The target is a JAB domain-containing protein from Lachnospiraceae, or possibly one domain of it: MESNELDLVAVRLVRERTYYNDKPLDSPEAVVDFIHKELSAYDREVMCVLNLSTKCDVINMNFVSMGSINAAVISMRELFKASILSNAAAIICCHNHPSGNTCPSKEDIKLTERIALSGKLLGIDLLDHIIIGKEDKPYLSMKEEGIIPPGGIELLKRELDKEHRKRWERSF

The starting design is a 76-residue minibinder: DKFIRKRKKKILKELIEDLKEIIEQMEEVTEEEKKAAKSKGYRYKLHFKYRKKMDKLFEAAEINLKNIKKISKELF

Co-folded model of the target and the binder:
């Protein structure tokens, strides 16, 4: 039997829970003050994404990964899904290290690079990636540490180096 | 034509020097942003100030790089 059907579909977000906060989430410390209690208690790595408006007001948040964080497994499709549906202008990523050590792993750095590049393409900037620890060292903000990649400068430098070599090799 | 080829080489040299300047400006904006992000009282809104500066520089660099590639191909 041949099928001539074409489904028209709609997409929507479903509210799971409402959190209350009495101050704007407009800095790394403000975000950590809000989220630390929620993430620091997990005995496994948990990733959440805060979706922000063009005014940097937090619209909502979405838990992307519950369990072991694996940079190679977290797809950008899944990470940005709620952000796209929310019409977010920017995001902040937060995840915990159950050990309490807030030092970013190599995998954390690679994941952050992928998120930043994907966000630039989508028009949804990555403002920060925050690692949540325990009471004695509560967080590390990659934005404060200057390790959120700006994207694209190294590509331009490689293209410039290629053109410099062509001039040198073609010198007569 | 020897005259035309010499002129194209001069233009290519100038374009390459211009791209180097654009990249230096991008690096300066990046360093300014890093300092701002480390400062007490940093607000996430400031990100968009630096993003706007970087977007203009990338636009200029892309145009410049297209022109470099075009002239380089003509000399090749």
């Amino acid at each position: 039997m041949e099928s001539n059907e074409l489904d028209l579909v709609a997409v929507r977000l479903v509210r799971e829970r409402t959190y209350y906060n009495d101050k704007p989430l407009d800095s790394p410390e403000a975000v950590v003050d809000f989220i630390h209690k929620e993430l620091s208690a997990y005995d496994r790595e948990v990733m959440c994404v805060l979706n922000l408006s063009t005014k940097c007001d937090v619209i909502n948040m979405n838990f992307v990964s519950m369990g072991s964080i694996n940079a190679a497994v977290i797809s950008m499709r899944e990470l940005f899904k709620a952000s796209i549906l929310s019409n977010a202008a920017a995001i902040i990523c937060c995840h915990n290290h159950p050990s309490g050590n807030t030092c970013p792993s190599k995998e954390d750095i690679k994941l952050t690079e992928r998120i930043a590049l994907s966000g630039k393409l989508l028009g949804i900037d990555l403002l920060d990636h925050i690692i949540i620890g325990k009471e004695d060292k509560p967080y590390l903000s990659m934005k404060e540490e200057g390790i959120i990649p700006p994207g694209g400068i190294e590509l331009l430098k490689r293209e410039l180096d290629k053109e410099h070599r062509k001039r040198w090799e073609r010198s007569f | 034509d020897k005259f035309i080829r010499k002129r194209k080489k001069k233009i290519l040299k100038e374009l390459i020097e211009d791209l180097k300047e654009i990249i230096e400006q991008m690096e300066e904006v990046t360093e300014e942003e890093k300092k701002a992000a480390k400062s007490k009282g940093y607000r996430y809104k400031l990100h968009f100030k630096y993003r706007k500066k970087m977007d203009k520089l990338f636009e200029a660099a892309e145009i410049n790089l297209k022109n470099i590639k075009k002239i380089s191909k003509e000399l090749f």

The binder's two helices lie across a site with two main parts. One is the target's helical stretch from I153 to R170, where hydrophobic I153, L156 and L160 sit among charged side chains. The other is a patch of loops and strands around target D26, C56, D125, L127 and D128, with target K143 and P150 nearby. All structures and effects described here are predicted, and no binding measurement enters into them. Each step mutates the baseline, the best design so far, which is initially the starting design.

In step 1, the H47R+I68H variant is predicted to bind far less avidly than the baseline. In helix 2 of the baseline, H47 hydrogen-bonds to target D125 and K143 and rests against target L127, while I68 packs on target E163. The variant has no reliable bound model. A long, cationic arginine may fit poorly beside target K143, but either mutation could be responsible.

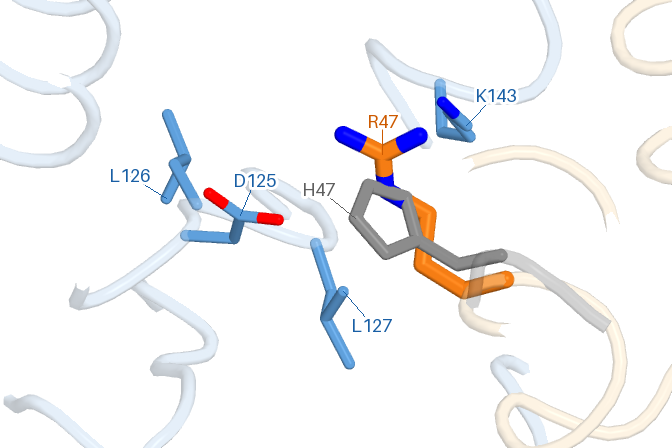
H47R near target D125, L127 and K143, with the old side chain gray, the new one orange and target residues blue. In every panel, a dashed line is a polar contact in that particular model; the discussion ignores those that don't recur across predictions.

In step 2, E33L+I68L is predicted to weaken binding. Leucine at position 68 preserves the packing on target E163. In helix 1, however, uncharged L33 only grazes target K143, with which E33 formed a salt bridge, and binder H47 also loses its hydrogen bond to that lysine. The lost charge pair is the likelier cause, although the mutations are not separated.

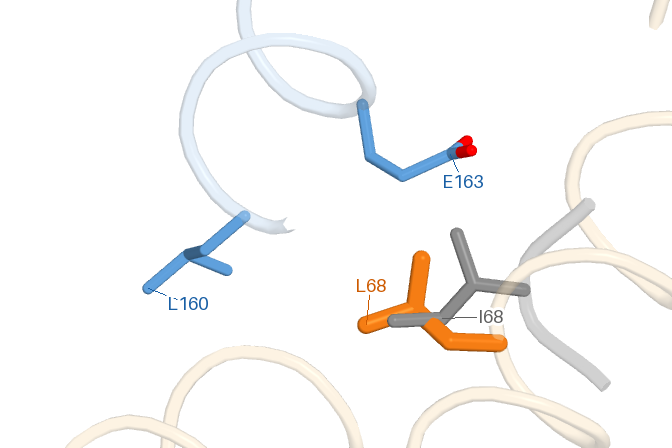
I68L beside target L160 and E163.

Step 3 evaluates K20V+Y44Q, and this binder is expected to bind much more weakly than the baseline. K20 in helix 1 lies against target L160. Y44 in helix 2 packs among target D26, S27, P28, I92, L127 and D128, hydrogen-bonding to D128 and, backbone to backbone, to D26. No dependable complex emerges for the variant. Glutamine probably cannot fill the space of the aromatic ring, though K20V may also contribute.

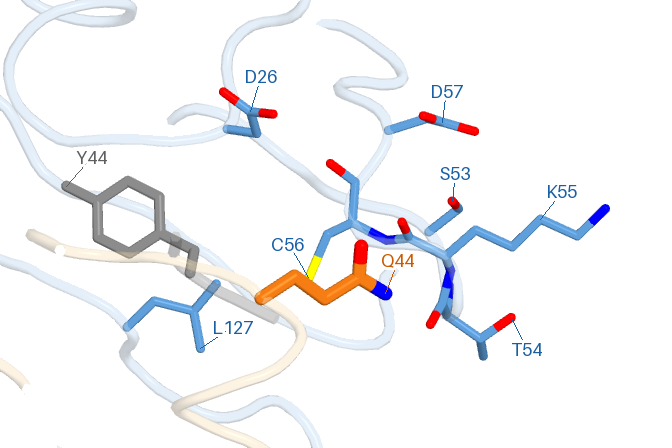
Y44Q, with the variant laid onto the baseline pose, near target D26, C56 and L127.

In step 4, the I16P+K20F variant is predicted to bind less avidly than the baseline. F20 maintains the contact that lysine made with target L160. P16 gives up isoleucine's packing on that leucine and only brushes target R167. Proline also lacks the amide hydrogen needed within a helix, so distortion of helix 1 is a plausible contributor.

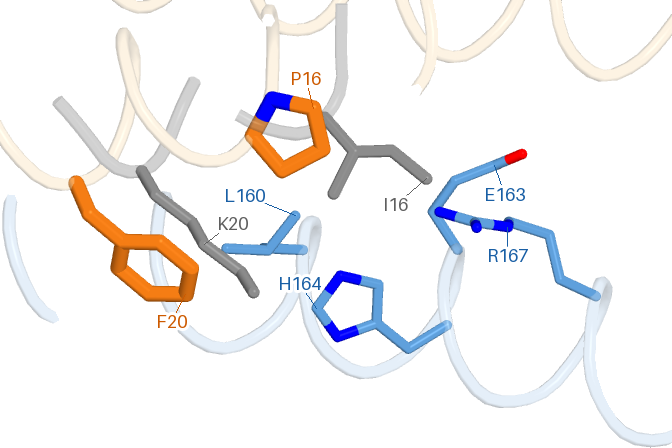
I16P+K20F opposite target L160, E163, H164 and R167.

In step 5, F58W is predicted to leave binding about unchanged. The larger ring in helix 2 keeps phenylalanine's contacts with target G152, I153 and L156 and extends to target K120, while binder A61 loses contact with target L156. The gain and loss may offset each other, and the starting design remains the baseline.

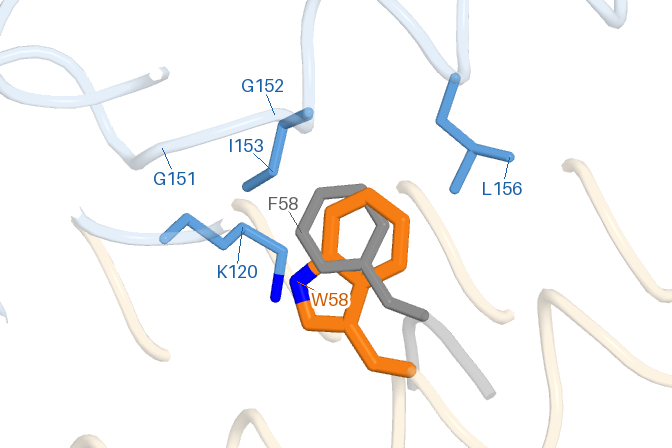
F58W among target K120, G152, I153 and L156.

Step 6 evaluates T30Y+F58W, which is expected to bind more strongly than the baseline. In helix 1, T30 packed only on target P150, whereas Y30 covers target P149 and P150 and hydrogen-bonds to the backbone of target I148. W58 contacts target K120, G152 and L156. Elsewhere, binder F48 gains packing on target A89, binder R51 bonds to the backbones of target A89 and G123, and binder H47 loses its bond to target K143.

Aromatic rings pack well against prolines, and F58W alone was neutral, so the gain probably comes from tyrosine, possibly in cooperation with tryptophan. Both mutations enter the baseline.

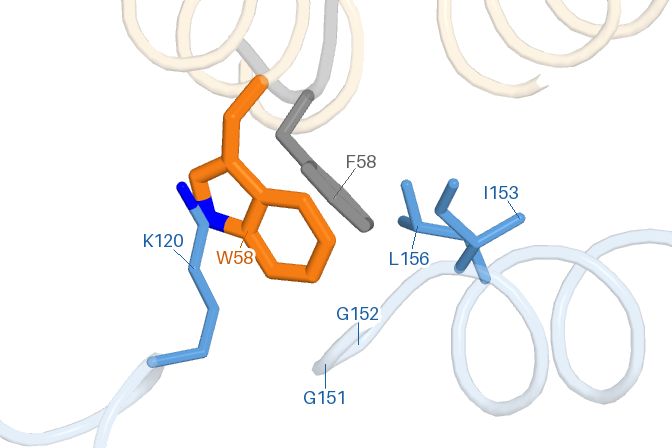
F58W in the double mutant, beside target K120, G152, I153 and L156.

In step 7, the R43M+L65P variant is expected to bind far less avidly than the baseline. R43, in the loop between the helices, forms a salt bridge with target D26, and L65 packs on target E159. The variant cannot be placed on the target with confidence. Methionine removes the charge and proline may break helix 2, and either could account for the result.

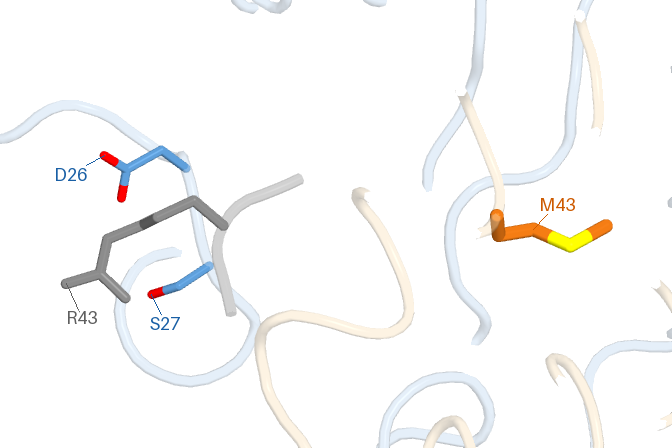
R43M, with the variant laid onto the baseline pose, beside target D26 and S27.

In step 8, K73D is predicted to have essentially no effect on binding. K73, near the end of helix 2, has no persistent target contact, whereas D73 forms a salt bridge with target K166. A peripheral charge pair may gain little over hydration by the surrounding water. The mutation is not retained.

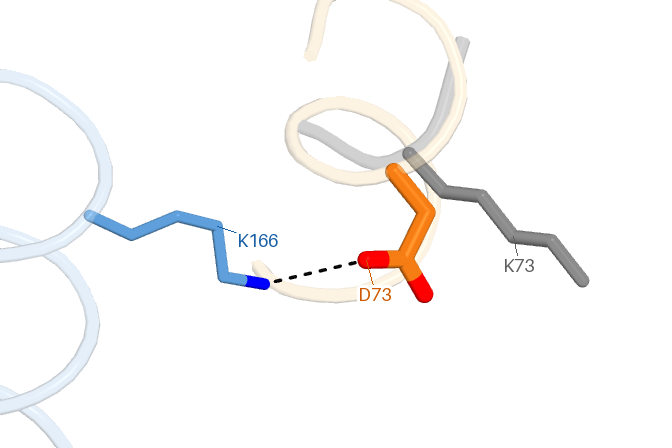
K73D next to target K166.

Step 9 evaluates K9M, which is expected to bind as strongly as the baseline. Methionine packs against target R167 from a position in helix 1 where lysine made no lasting contact. The added surface is apparently too small to matter, and K9 stays.

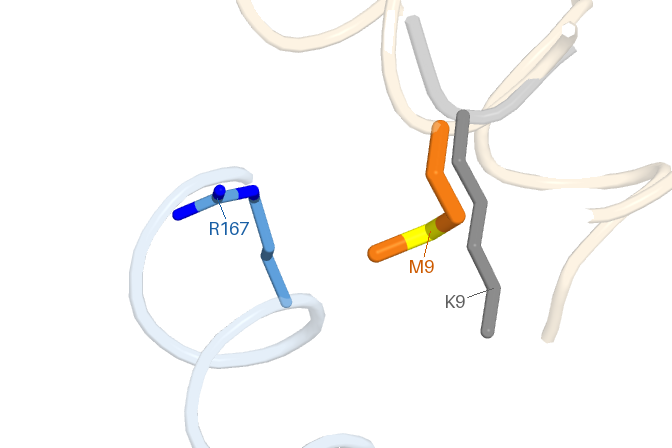
K9M next to target R167.

In step 10, the Y30H+F76Y variant is predicted to bind about as well as the baseline. H30 keeps the packing on target P150 but loses target P149 and the hydrogen bond to target I148. At the C-terminus, Y76 lies against target R167 and R170 as phenylalanine did, and adds a backbone hydrogen bond to R170. Either the changes compensate or a smaller ring suffices at position 30. Neither is carried forward.

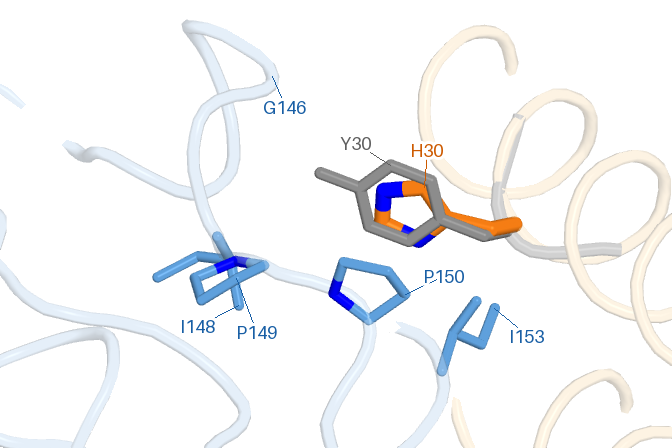
Y30H beside target I148, P149 and P150.

In step 11, R43E+W58M is predicted to weaken binding. E43 replaces the salt bridge to target D26 with two nearby negative charges. M58 still contacts target G152 and L156 but no longer reaches target K120, and several neighboring contacts rearrange. Repulsion is a reasonable explanation, but the loss of the aromatic ring may share in the effect.

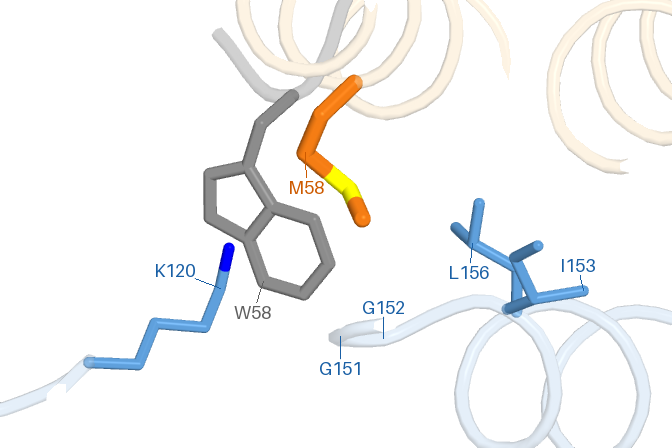
W58M among target K120, G152, I153 and L156.

Step 12 evaluates E33P+K45R, which is expected to bind much more weakly than the baseline. R45 in helix 2 retains lysine's packing on target C56 and adds a salt bridge to target D26. P33 loses the bridge to target K143, and binder Y30, K34 and A37 lose contacts with target P149, G146 and K143, respectively. This pattern suggests that proline disturbs this section of helix 1.

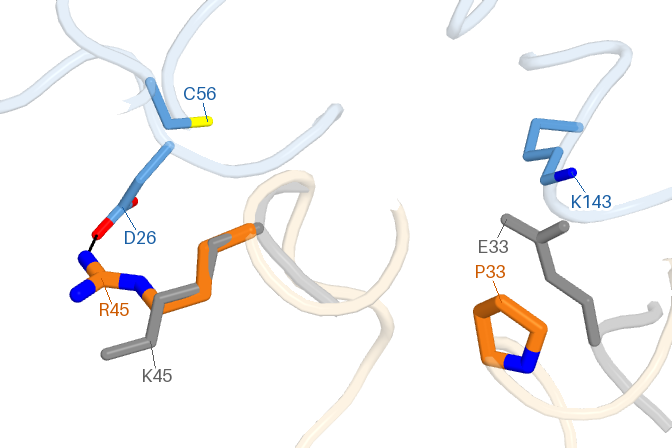
E33P+K45R with target D26, C56 and K143.

In step 13, the E33W variant is predicted to bind far less avidly than the baseline. Tryptophan makes only marginal contact with target K143 and cannot replace the salt bridge. This single mutation isolates position 33. Together with the leucine and proline variants, it suggests that the carboxylate matters here, although tryptophan's bulk may add to the penalty.

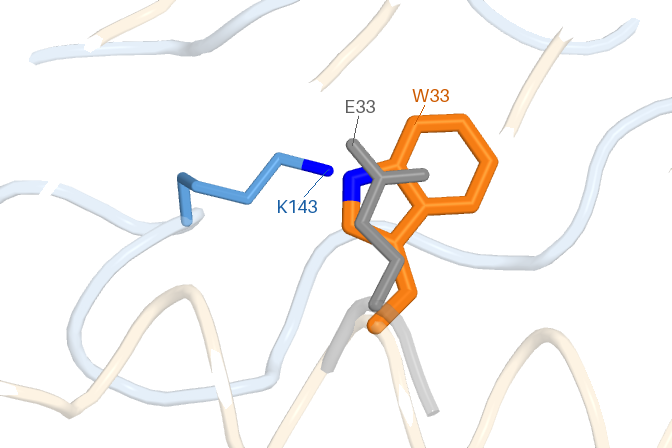
E33W next to target K143.

In step 14, S72R is predicted to leave binding about unchanged. Near the end of helix 2, serine's hydrogen bond to target E163 becomes a salt bridge, and the arginine also packs on target K166. It comes close to the like charge of target R170, however, which may cancel any benefit. S72 stays.

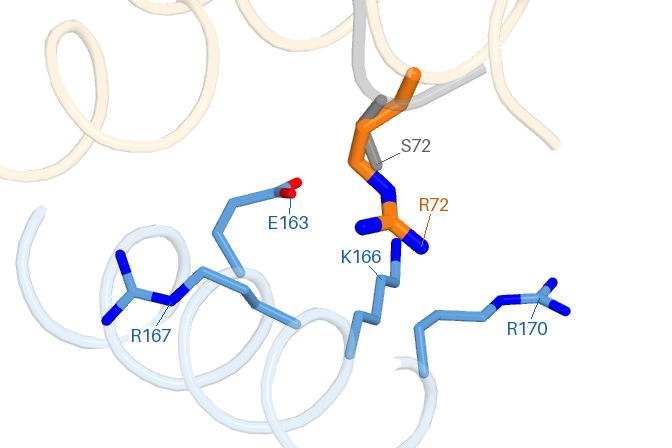
S72R among target E163, K166, R167 and R170.

Step 15 evaluates K13H+K38L, two helix 1 mutations, and this binder is expected to match the baseline. H13, like lysine, scarcely reaches target R167. L38 packs on target E145, where K38 only skimmed target E144 to G146, while binder F48 loses contact with target A89. These modest changes appear to have no net effect, and neither mutation is kept.

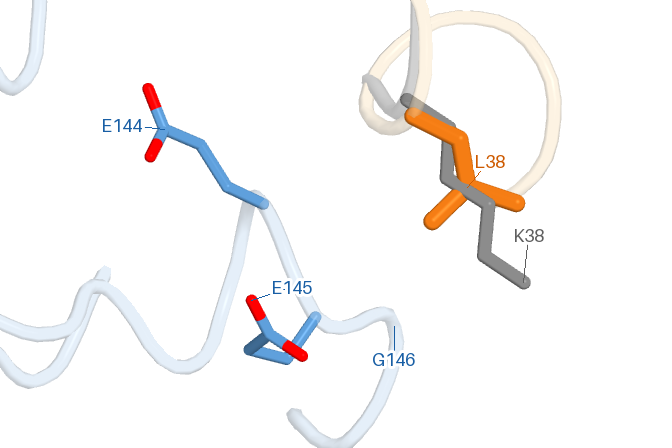
K38L beside target E144, E145 and G146.

In step 16, the K13D variant is expected to bind more avidly than the baseline. Aspartate turns a glancing contact with target R167 into a salt bridge, and binder K9 now packs on the same arginine. Since histidine brought no evident gain in step 15, the benefit probably comes from supplying a negative charge rather than simply removing a positive one. K13D joins the baseline.

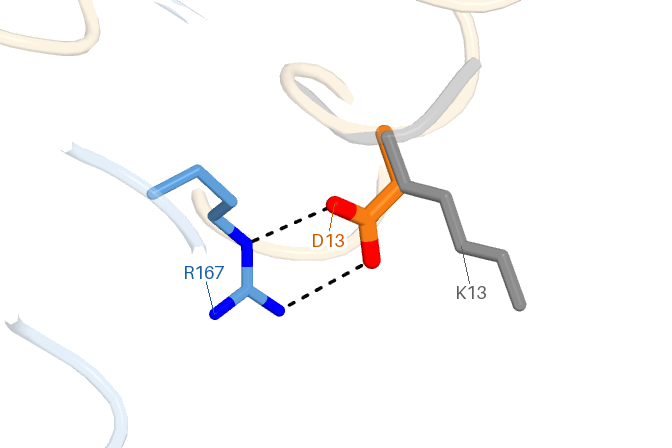
K13D next to target R167.

In step 17, R51A+S72V is predicted to leave binding about where it is. Alanine in helix 2 gives up arginine's salt bridge to target D125 and its hydrogen bonds to the backbones of target A89 and G123. V72 trades the hydrogen bond to target E163 for packing on target K166. The contacts do not explain why these losses are tolerated. The baseline is unchanged.

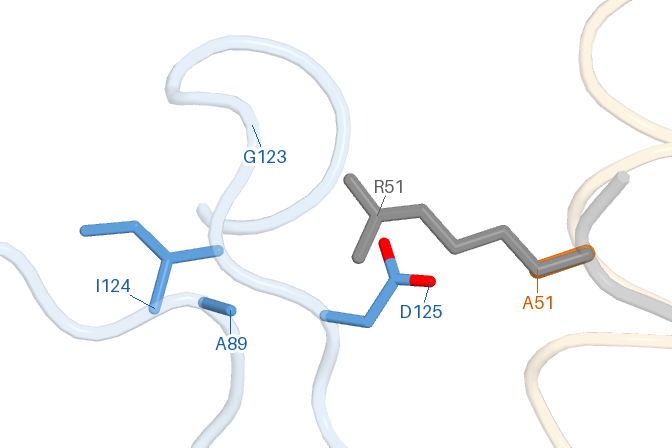
R51A in the double mutant, near target A89, G123 and D125.

Step 18 evaluates R51A alone, which is expected to bind about as strongly as the baseline. A51 again has little contact with target D125, and binder F48 loses its packing on target A89. Compensation by V72 is therefore not needed to explain step 17. The polar bonds of R51 may only repay the cost of dehydrating and ordering it. The mutation is not adopted.

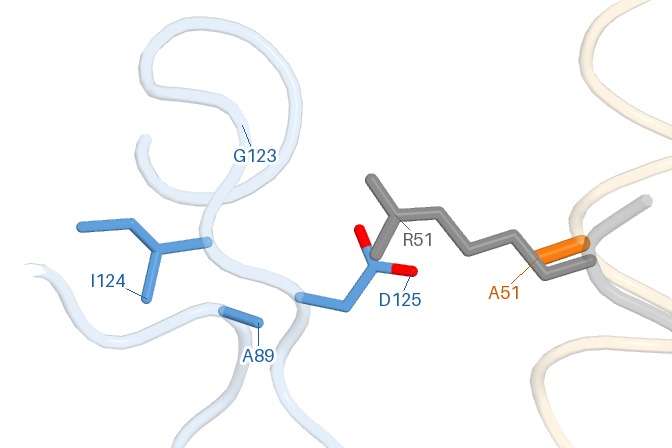
R51A alone, near target A89, G123 and D125.

The best design overall carries K13D+T30Y+F58W, has a confidently modelled interface, and is predicted to bind more strongly than the starting design: DKFIRKRKKKILDELIEDLKEIIEQMEEVYEEEKKAAKSKGYRYKLHFKYRKKMDKLWEAAEINLKNIKKISKELF

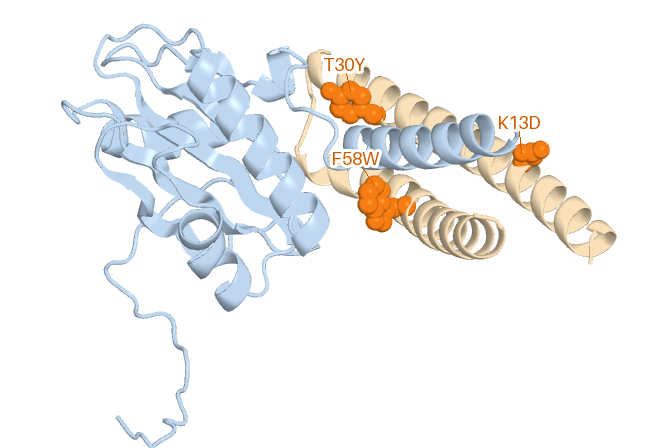
The final complex, with the target pale blue, the binder pale orange and the side chains that differ from the start as orange spheres.

For this target, the predictions favor acidic side chains at binder positions 33 and 13, facing target K143 and R167, the two positions best supported by single mutations. They also favor an aromatic ring at position 30 against target P149 and P150, with tyrosine paired with W58 in the best design. Position 58 accepts phenylalanine or tryptophan beside target G152 and L156, and binder I16, L19, I23 and M26 supply further hydrophobic packing along target I153, L156 and L160. At the other patch, the predictions favor keeping Y44 in its pocket, H47 against target D125 and a positive R43 beside target D26, although these were changed only in double mutants.

The predictions disfavor replacing E33 with a nonpolar residue and, less directly, placing an acid opposite target D26 or a proline within either helix. Positions 9, 38, 51, 72, 73 and 76 appear tolerant of the substitutions tried. New salt bridges from positions 72 and 73 bring no predicted gain, so an added contact does not by itself indicate a better design.